# Editing a minibinder against a deaminase domain

The target is a CMP/dCMP-type deaminase domain-containing protein from Pseudomonadota, and the sequence used here may be just one domain of it. The site takes in a strand near the C-terminus, the proline-rich tail that follows, and neighbouring loops and helices.

Target sequence: MKWHYRFMELAKLVATWSKDTSTKTGAVIVGPDKEIRATGYNGFVRGVDDDVFERFERPTKYDFFEHAERNAVYNACLCGTCVKGCVLYATHFPCTDCTRAIIQSGIKLVVTNPLVIDKNTPHNTWRDRITYSEQMLKEAGVELMILPPQE

Starting design, a helical minibinder of 76 residues: GKITAQDLAKKMAKLLKKVAKEVNKKKDLSREEKKEILKDFFEKNSKNYSEEEKEIMEDNVDYYVSYVEGWVKMLR

Structure prediction before any mutation:
């Protein structure tokens, strides 16, 4: 139990490195012996100029930013580090794209926070998106844990 | 600045744990039944929260019950 909170705090720290002005996200991949194998935060992909103001404006921003979870998986790949059987800690609930990357990389457990639903968005539409990520994780045998908050 | 639902969750951690302990005493509760228990605890503890905080709590019952369910899973 205490290790889940420790690694979630590390994911939150990694999230602070993001240049995203609206939502900073972080992820940490941990092996069975509590060894950290990779980290990631949302941001531009390697080498792409993130000092260009227009690229932070919507909708262009959506084309340039990569998610923390996918970055963590690809950072492991870059280093030749296997993540099969690892635990992924994410500050934010994974979207369907990140969920696919999590499954395909062999991660066995995702520890995260619930999705925040905008009250102005129809509940049925949001539930479909949440259901797809949760459904894929369940069908693939990847466990999902919502980590309760601490004071 | 506006407080987020996640920020408020930290302040509510003890309350959410109490709700989870109450939920854990009962078998086969639906998600809606768990939400009703959560709302009852919100009402009983409403004087501990500002009007802004209470609005966030009421608008995000689905979000907070997910934490309650996570806590119950950890208790078992």
């Amino acid at each position: 139990m205490k290790w889940h909170y420790r690694f979630m705090e590390l994911a939150k720290l990694v999230a602070t490195w993001s240049k995203d002005t609206s939502t900073k996200t972080g992820a940490v991949i941990v092996g069975p012996d509590k060894e950290i194998r990779a980290t990631g935060y949302n941001g531009f992909v390697r080498g792409v100029d993130d000092d260009v103001f227009e690229r932070f404006e919507r909708p262009t921003k959506y084309d340039f930013f990569e998610h923390a979870e996918r970055n963590a998986v690809y950072n492991a790949c870059l280093c030749g580090t296997c993540v099969k059987g690892c635990v992924l800690y994410a500050t934010h609930f994974p979207c369907t794209d990140c969920t696919r990357a999590i499954i395909q990389s062999g991660i066995k457990l995702v520890v995260t926070n619930p999705l925040v639903i905008d009250k102005n968005t129809p509940h049925n539409t949001w539930r479909d998106r949440i259901t797809y990520s949760e459904q894929m994780l369940k069908e693939a045998g990847v466990e999902l844990m919502i980590l309760p908050p601490q004071e | 600045g506006k407080i987020t639902a996640q920020d408020l969750a930290k302040k509510m951690a003890k309350l959410l744990k109490k709700v989870a302990k109450e939920v854990n005493k009962k078998k086969d509760l639906s998600r809606e039944e768990k939400k009703e228990i959560l709302k009852d605890f919100f009402e009983k503890n409403s004087k501990n929260y500002s009007e802004e905080e209470k609005e966030i709590m009421e608008d995000n019952v689905d979000y907070y019950v997910s934490y309650v369910e996570g806590w119950v899973k950890m208790l078992r």

Every structure and outcome below is a computed prediction, with nothing measured at the bench. Each round edits the best design so far, called the parent sequence, and is compared with it. Residues belong to the binder unless marked as the target's.

## Round 1: Tyr67→Leu

What verdict would you give Tyr67→Leu for binding the target?

Result: Unfavourable; predicted binding falls sharply. In helix 3, Tyr67 hydrogen-bonds to target Asn113 and nestles against target Pro114 and the stretch from Ile146 to Pro149. With leucine, the binder cannot be placed reliably, perhaps because this smaller side chain lacks the ring and hydroxyl.

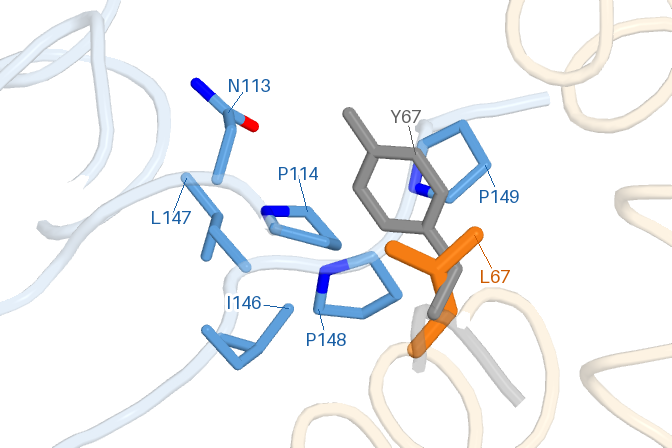
Tyr67→Leu, with the old side chain in gray, the new one in orange, and target Asn113, Pro114 and Ile146 to Pro149 in blue. Only one of the repeated predictions is pictured each time, with dashes for its possible hydrogen bonds; some don't hold up in repeat predictions, and the text doesn't count them.

## Round 2: Ala13→Gly and Met74→Ala

How do Ala13→Gly and Met74→Ala affect the favourability of binding?

Result: It drops steeply in the prediction. Ala13, in helix 1, meets the target's tail from Pro149 to Glu151, while Met74, in helix 3, touches target Met1 and Pro148. Trimming both leaves no convincing binding arrangement. Lost nonpolar surface or glycine's tendency to loosen helices could be responsible.

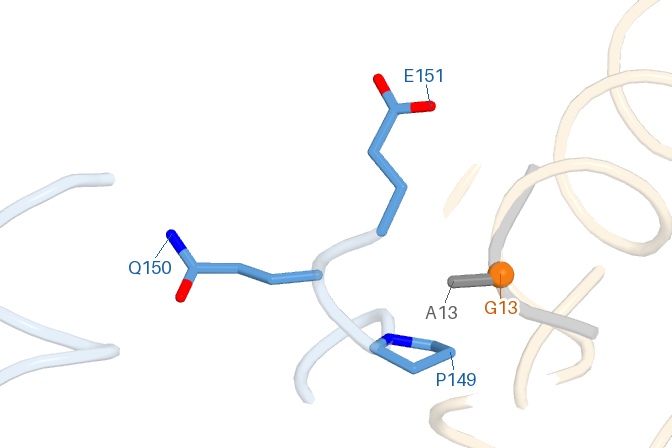
Ala13→Gly beside target Pro149, Gln150 and Glu151.

## Round 3: Ser66→Lys

Is Ser66→Lys expected to increase affinity for the target?

Result: Yes, an increase is expected. Lysine keeps serine's contact with target Pro114 and reaches from helix 3 to form a salt bridge with target Glu134, a likely source of the gain. Arg31 also pairs with that glutamate, and Lys73 and Met74 pick up target Leu144 and Met145 respectively, although Tyr67 loses its hydrogen bond. The edit joins the parent sequence.

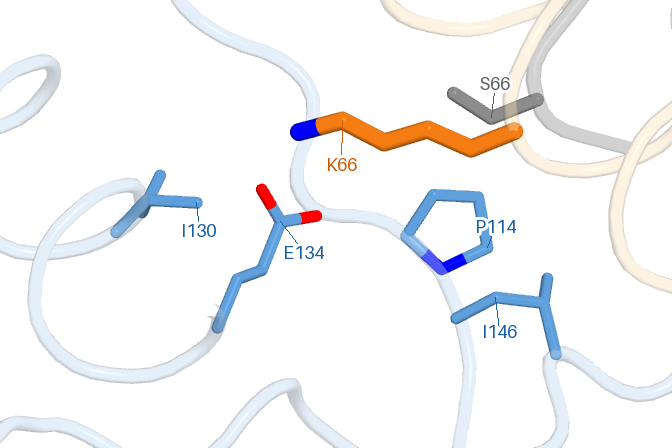
Ser66→Lys among target Pro114, Ile130, Glu134 and Ile146.

## Round 4: Lys14→Tyr and Lys73→Ile

In which direction do Lys14→Tyr and Lys73→Ile push binding?

Result: Nowhere much; modelled binding stays put. Lys14, in helix 1, rests against target Glu151, which tyrosine only grazes. In helix 3, Ile73 keeps target Met145 but trades target Leu144 for Glu143. Elsewhere, Lys17 gains a salt bridge and Asp59 loses one, so the changes may cancel. Neither edit is kept.

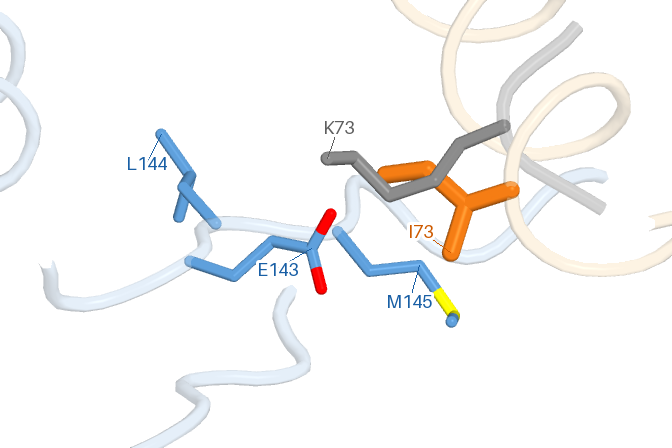
Lys73→Ile beside target Glu143, Leu144 and Met145.

## Round 5: Lys66→Asp

Does Lys66→Asp strengthen or weaken the complex?

Result: It weakens the predicted complex. Aspartate still touches target Pro114, but the salt bridges from positions 66 and 31 to target Glu134 disappear. Tyr67 regains its hydrogen bond, which apparently cannot compensate. A negative charge probably sits poorly near the target's glutamate.

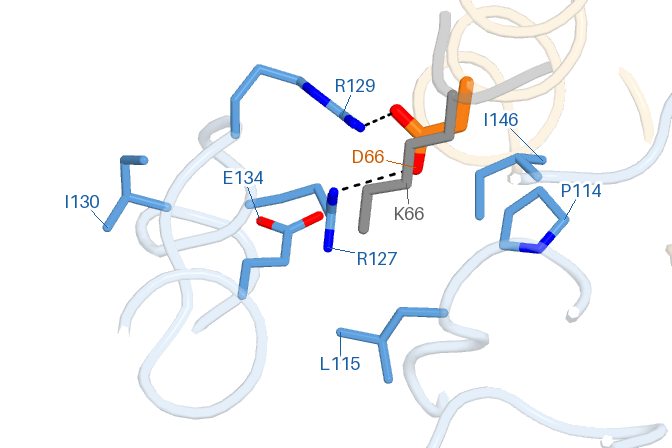
Lys66→Asp with nearby target residues, including Pro114, Arg127 and Glu134.

## Round 6: Ala9→Trp and Gly70→Leu

Weaker or stronger: the binder with Ala9→Trp and Gly70→Leu?

Result: Much weaker, by prediction. Ala9, in helix 1, lies against target Pro149, and Gly70, in helix 3, skims target Ile146 and Pro148. Enlarging both leaves the binder's placement uncertain. Crowding of the tail is plausible, though the edits cannot be judged separately.

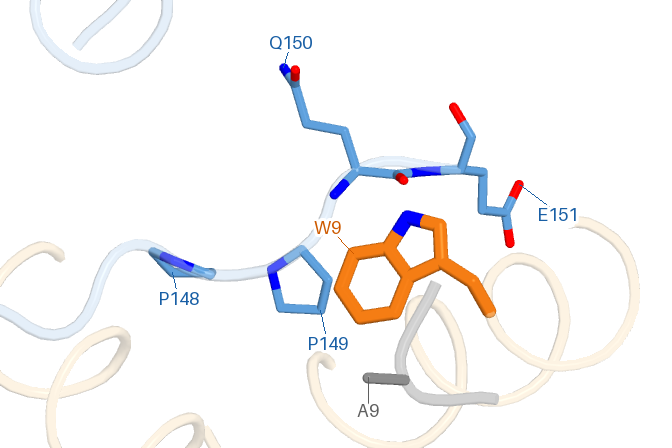
Ala9→Trp near target Pro148 to Glu151, with the variant laid onto the earlier design's pose.

## Round 7: Leu16→His

What is your verdict on Leu16→His for binding?

Result: Neutral; computed binding is about flat. Leu16, in helix 1, only brushes target Pro149, and histidine finds no lasting partner. Nearby contacts shuffle, but the position seems peripheral. The parent sequence stands.

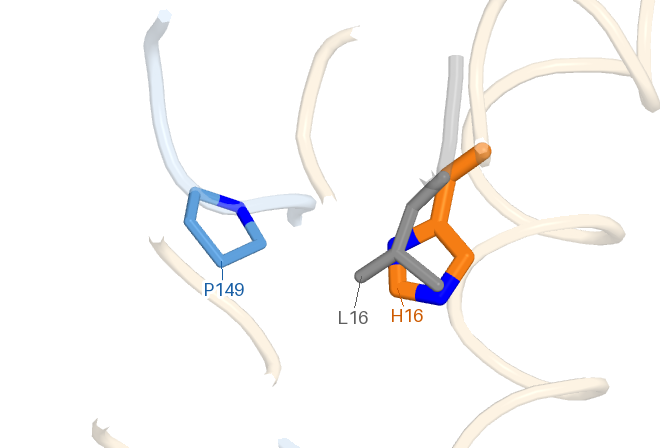
Leu16→His near target Pro149.

## Round 8: Tyr63→Leu and Lys66→Arg

What happens to the favourability of binding with Tyr63→Leu and Lys66→Arg?

Result: It is predicted to rise. In helix 3, Tyr63 spans target Pro114, Leu115 and Val116, whereas leucine keeps only the proline. Arg66 gives up that proline, preserves the bridge to target Glu134 and adds contact with target Ile146. Arginine's longer reach may help, but neither edit can take sole credit. Both are carried forward.

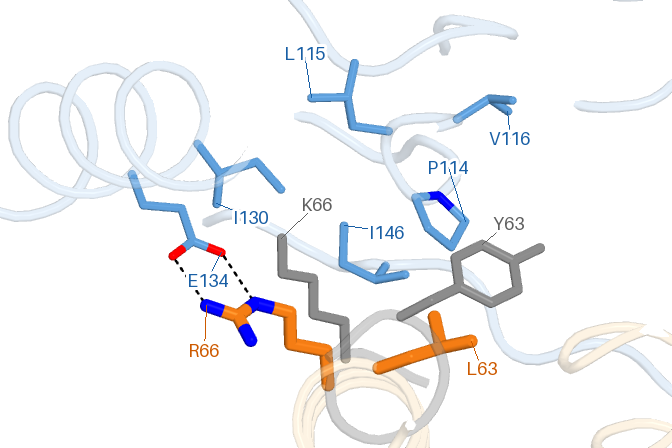
Tyr63→Leu and Lys66→Arg with target Pro114 to Val116, Ile130, Glu134 and Ile146.

## Round 9: Tyr67→Trp

Should we expect Tyr67→Trp to increase affinity?

Result: No; a decrease is expected. Tryptophan retains most of tyrosine's contacts and hydrogen-bonds to the backbone of target Leu147, while Lys10 loses target Pro149. The larger ring may fit less neatly, although the contacts offer no clear explanation.

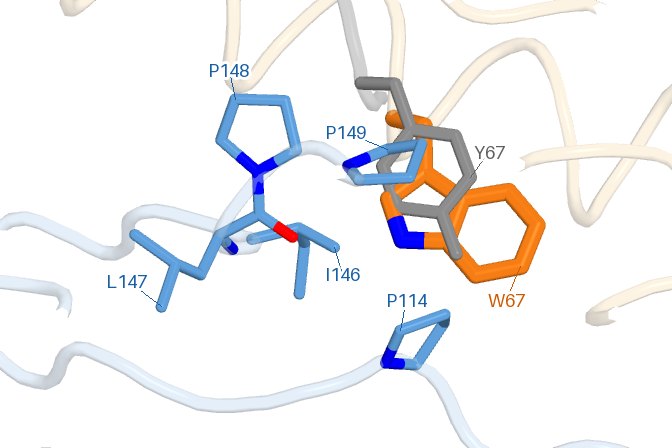
Tyr67→Trp against target Pro114 and Ile146 to Pro149.

## Round 10: Arg31→Gln

Which way does Arg31→Gln move binding?

Result: Neither way; predicted binding is about the same. Arg31, in helix 2, forms a salt bridge with target Glu134, while glutamine makes no stable contact. The bridge may be dispensable because Arg66 already pairs with that glutamate. The parent sequence keeps Arg31.

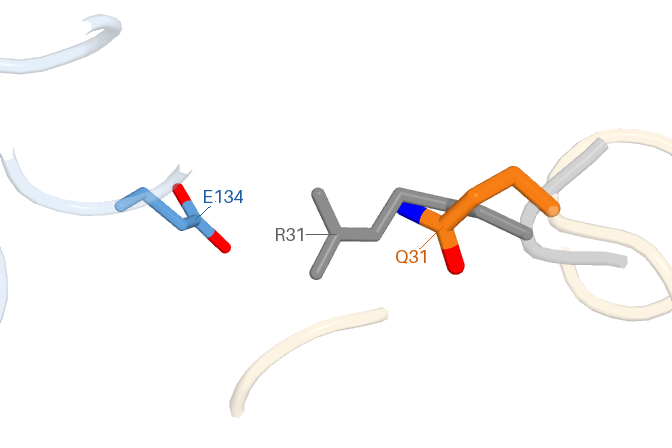
Arg31→Gln near target Glu134.

## Round 11: Ala9→Leu

Is the complex strengthened or weakened by Ala9→Leu?

Result: It is greatly weakened in the prediction. Leucine touches target Pro149 as alanine does, but Lys10, Ala13 and Lys14 lose contacts with the target's tail, even as Lys17 gains a bridge to target Glu151. The extra bulk probably displaces helix 1, which would also fit round 6.

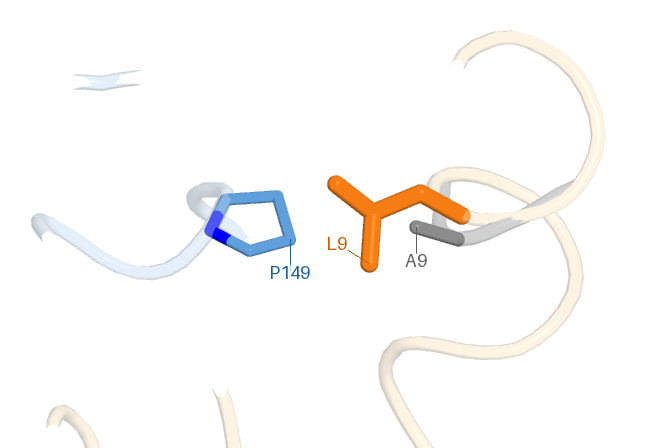
Ala9→Leu at target Pro149, with the old binder laid onto the new pose.

## Round 12: Tyr67→Ile

Weaker or stronger: the binder with Tyr67→Ile?

Result: Far weaker, as modelled. Isoleucine still reaches target Pro114, Pro148 and Pro149 but loses target Ile146 and Leu147, and Ala9 and Lys10 slip off the tail. A short, branched side chain seems unable to cover the surface that a flat ring does.

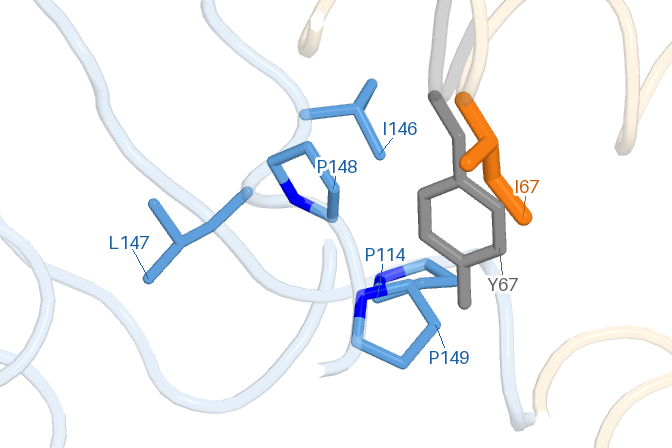
Tyr67→Ile beside target Pro114 and Ile146 to Pro149.

## Round 13: Arg66→Ile and Met74→Arg

How would you judge Arg66→Ile and Met74→Arg for binding?

Result: Unfavourable; computed binding drops a long way. No dependable placement emerges. Isoleucine cannot replace Arg66's bridge to target Glu134, and Arg74 brings a charge to where methionine lies among target His4, Tyr5, Met145 and Pro148. Either change, or both, could be responsible.

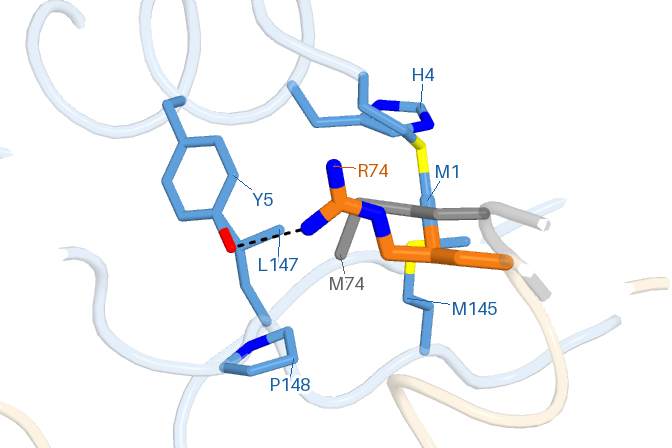
Met74→Arg among target Met1, His4, Tyr5, Met145, Leu147 and Pro148.

## Round 14: Tyr67→Arg

How does Tyr67→Arg affect the favourability of binding?

Result: It is predicted to fall sharply. Tyrosine's partners, target Pro114 and Ile146 to Pro149, are nonpolar, and with arginine the binder has no clear resting place. Aromatic rings stack well on prolines, so a flexible, charged chain is probably a poor substitute.

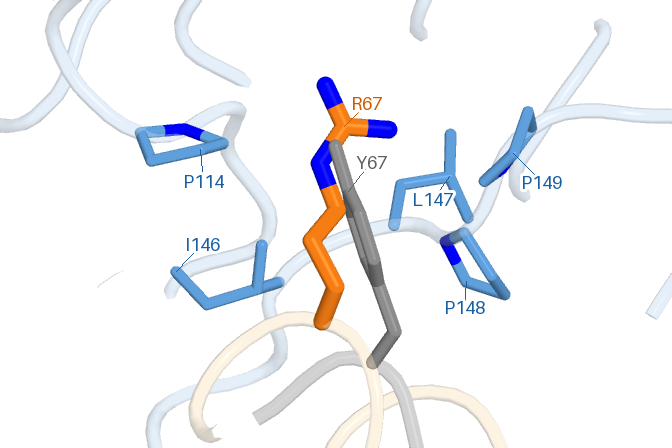
Tyr67→Arg with target Pro114 and Ile146 to Pro149.

## Round 15: Asp62→Gln

Is Asp62→Gln expected to raise affinity?

Result: No; little change is expected. Asp62, in helix 3, forms a salt bridge with target Arg127, and glutamine holds no consistent contact. Such bridges can be worth little when water competes for the charges, which may apply here. The edit is not kept.

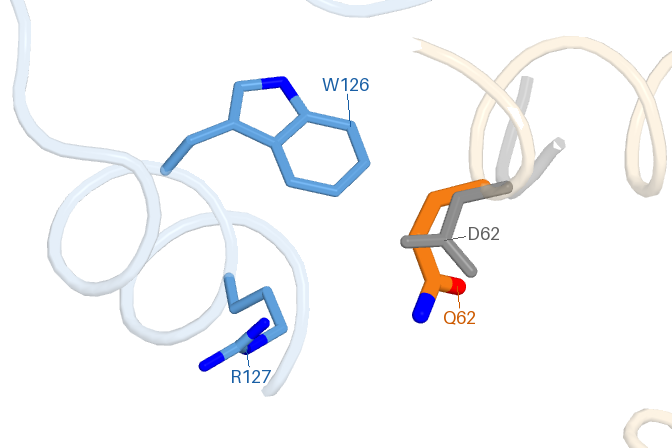
Asp62→Gln near target Trp126 and Arg127.

## Round 16: Ala13→Glu

In which direction does Ala13→Glu push binding?

Result: Nowhere; predicted binding holds roughly level. Alanine touches target Glu151, while glutamate hydrogen-bonds to that residue's backbone and leans on target Gln150. Lys14 loses its own contact with target Glu151, perhaps offsetting the gain. Ala13 stays.

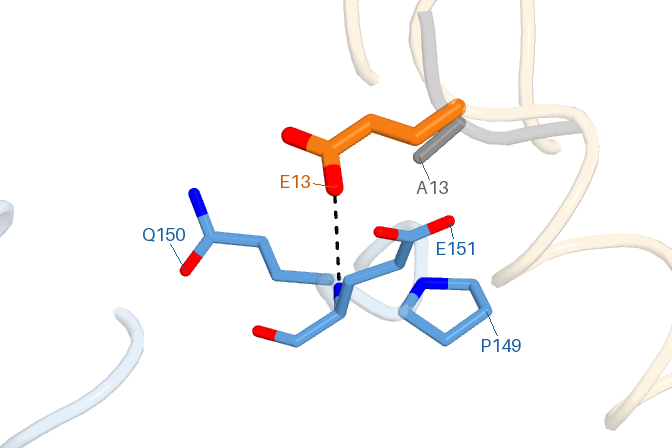
Ala13→Glu beside target Pro149, Gln150 and Glu151.

## Round 17: Arg31→Lys and Leu63→Phe

Do Arg31→Lys and Leu63→Phe strengthen or weaken the complex?

Result: They greatly weaken the modelled complex. Lys31 loses the bridge to target Glu134, while Phe63 extends beyond target Pro114 to Leu115 and Val116. Lys73 loses target Met145, and Met74 loses target Tyr5. The contacts do not readily explain so large a drop, since losing the same bridge costs little in round 10.

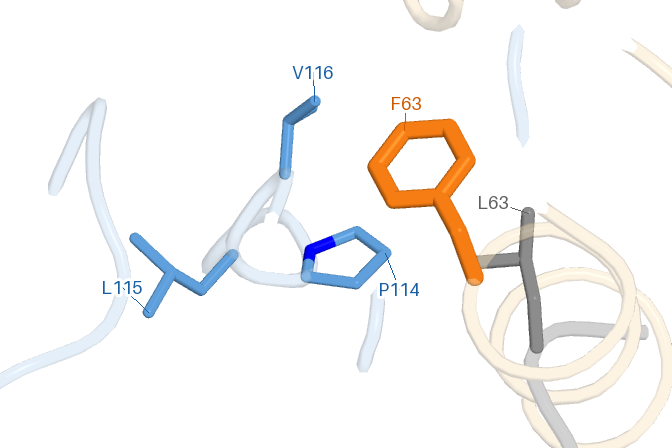
Leu63→Phe against target Pro114, Leu115 and Val116.

## Round 18: Gln6→Trp

Weaker or stronger: the binder with Gln6→Trp?

Result: Stronger, by prediction. Gln6, in helix 1, makes only glancing contact with target Pro114 and Pro149, whereas tryptophan settles against the latter. Asp62 and Leu63 also gain contact with target Trp126, though Tyr67 loses target Pro114. A broad ring against proline plausibly explains the gain, and the edit is kept.

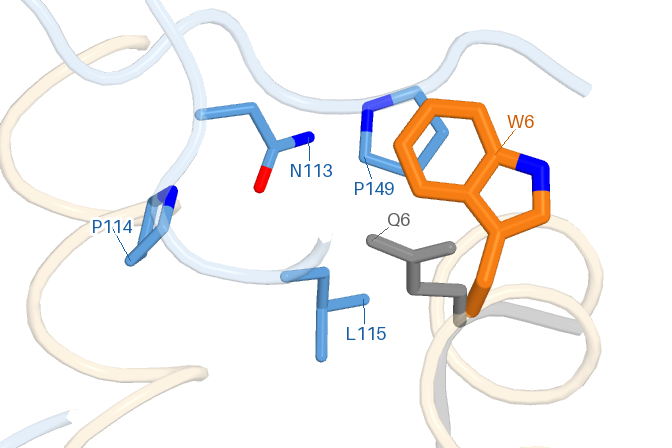
Gln6→Trp with target Asn113, Pro114, Leu115 and Pro149.

## Round 19: Lys73→Tyr

What verdict would you give Lys73→Tyr?

Result: Unfavourable; predicted binding goes down. Lys73 now forms a salt bridge with target Glu143 and lies along target Leu144 and Met145. Tyrosine exchanges the bridge for a hydrogen bond, and target Leu144 for Leu109. The lost charge pairing may matter here; the neutral result with isoleucine in round 4 involves a second edit and a parent sequence without that bridge.

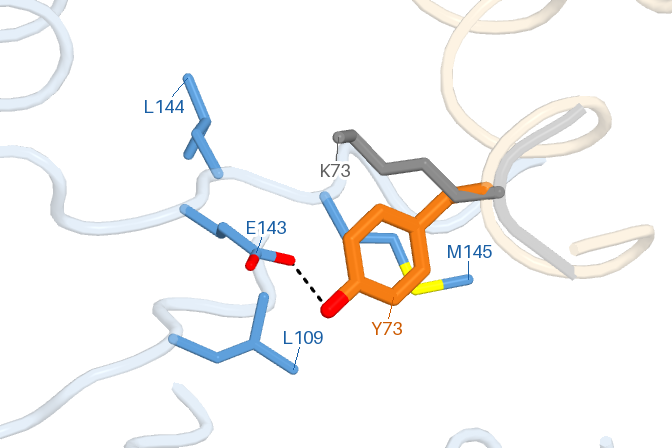
Lys73→Tyr beside target Leu109 and Glu143 to Met145.

## What this target wants from a binder

The best design comes from round 18. It differs from the start by Gln6→Trp, Tyr63→Leu and Ser66→Arg and is predicted to bind far better, with moderate confidence in the modelled interface.

Final sequence: GKITAWDLAKKMAKLLKKVAKEVNKKKDLSREEKKEILKDFFEKNSKNYSEEEKEIMEDNVDLYVRYVEGWVKMLR

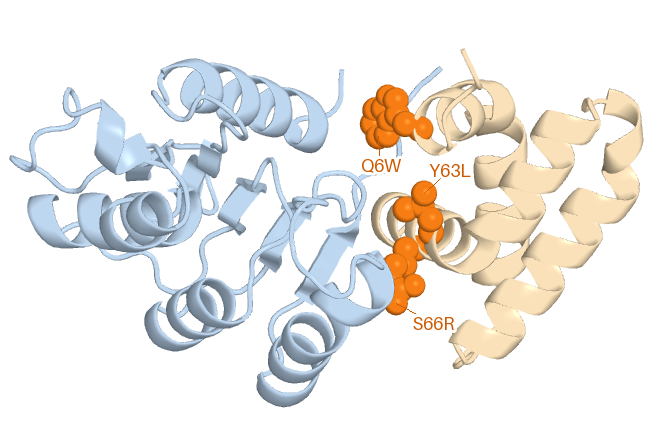
The final complex, with the target in pale blue, the binder in pale orange and the side chains that differ from the start as orange spheres.

The predictions favour a close fit around the target's Pro148 and Pro149. Tyrosine at binder position 67 beats every replacement tried, with tryptophan costing less than leucine, isoleucine or arginine. On helix 1, they favour a large aromatic at position 6 and a small alanine at position 9.

Along helix 3, they favour a long, positive side chain at 66 for target Glu134, and lysine over tyrosine at 73 near target Glu143. Leucine at 63 and methionine at 74 supply nonpolar contact, although both positions are tested only in paired edits. Positions 13, 16, 31 and 62 each tolerate the lone substitution tried there.

The changes to avoid, by these predictions, are removing the ring at 67, adding bulk at 9 and placing a negative charge at 66.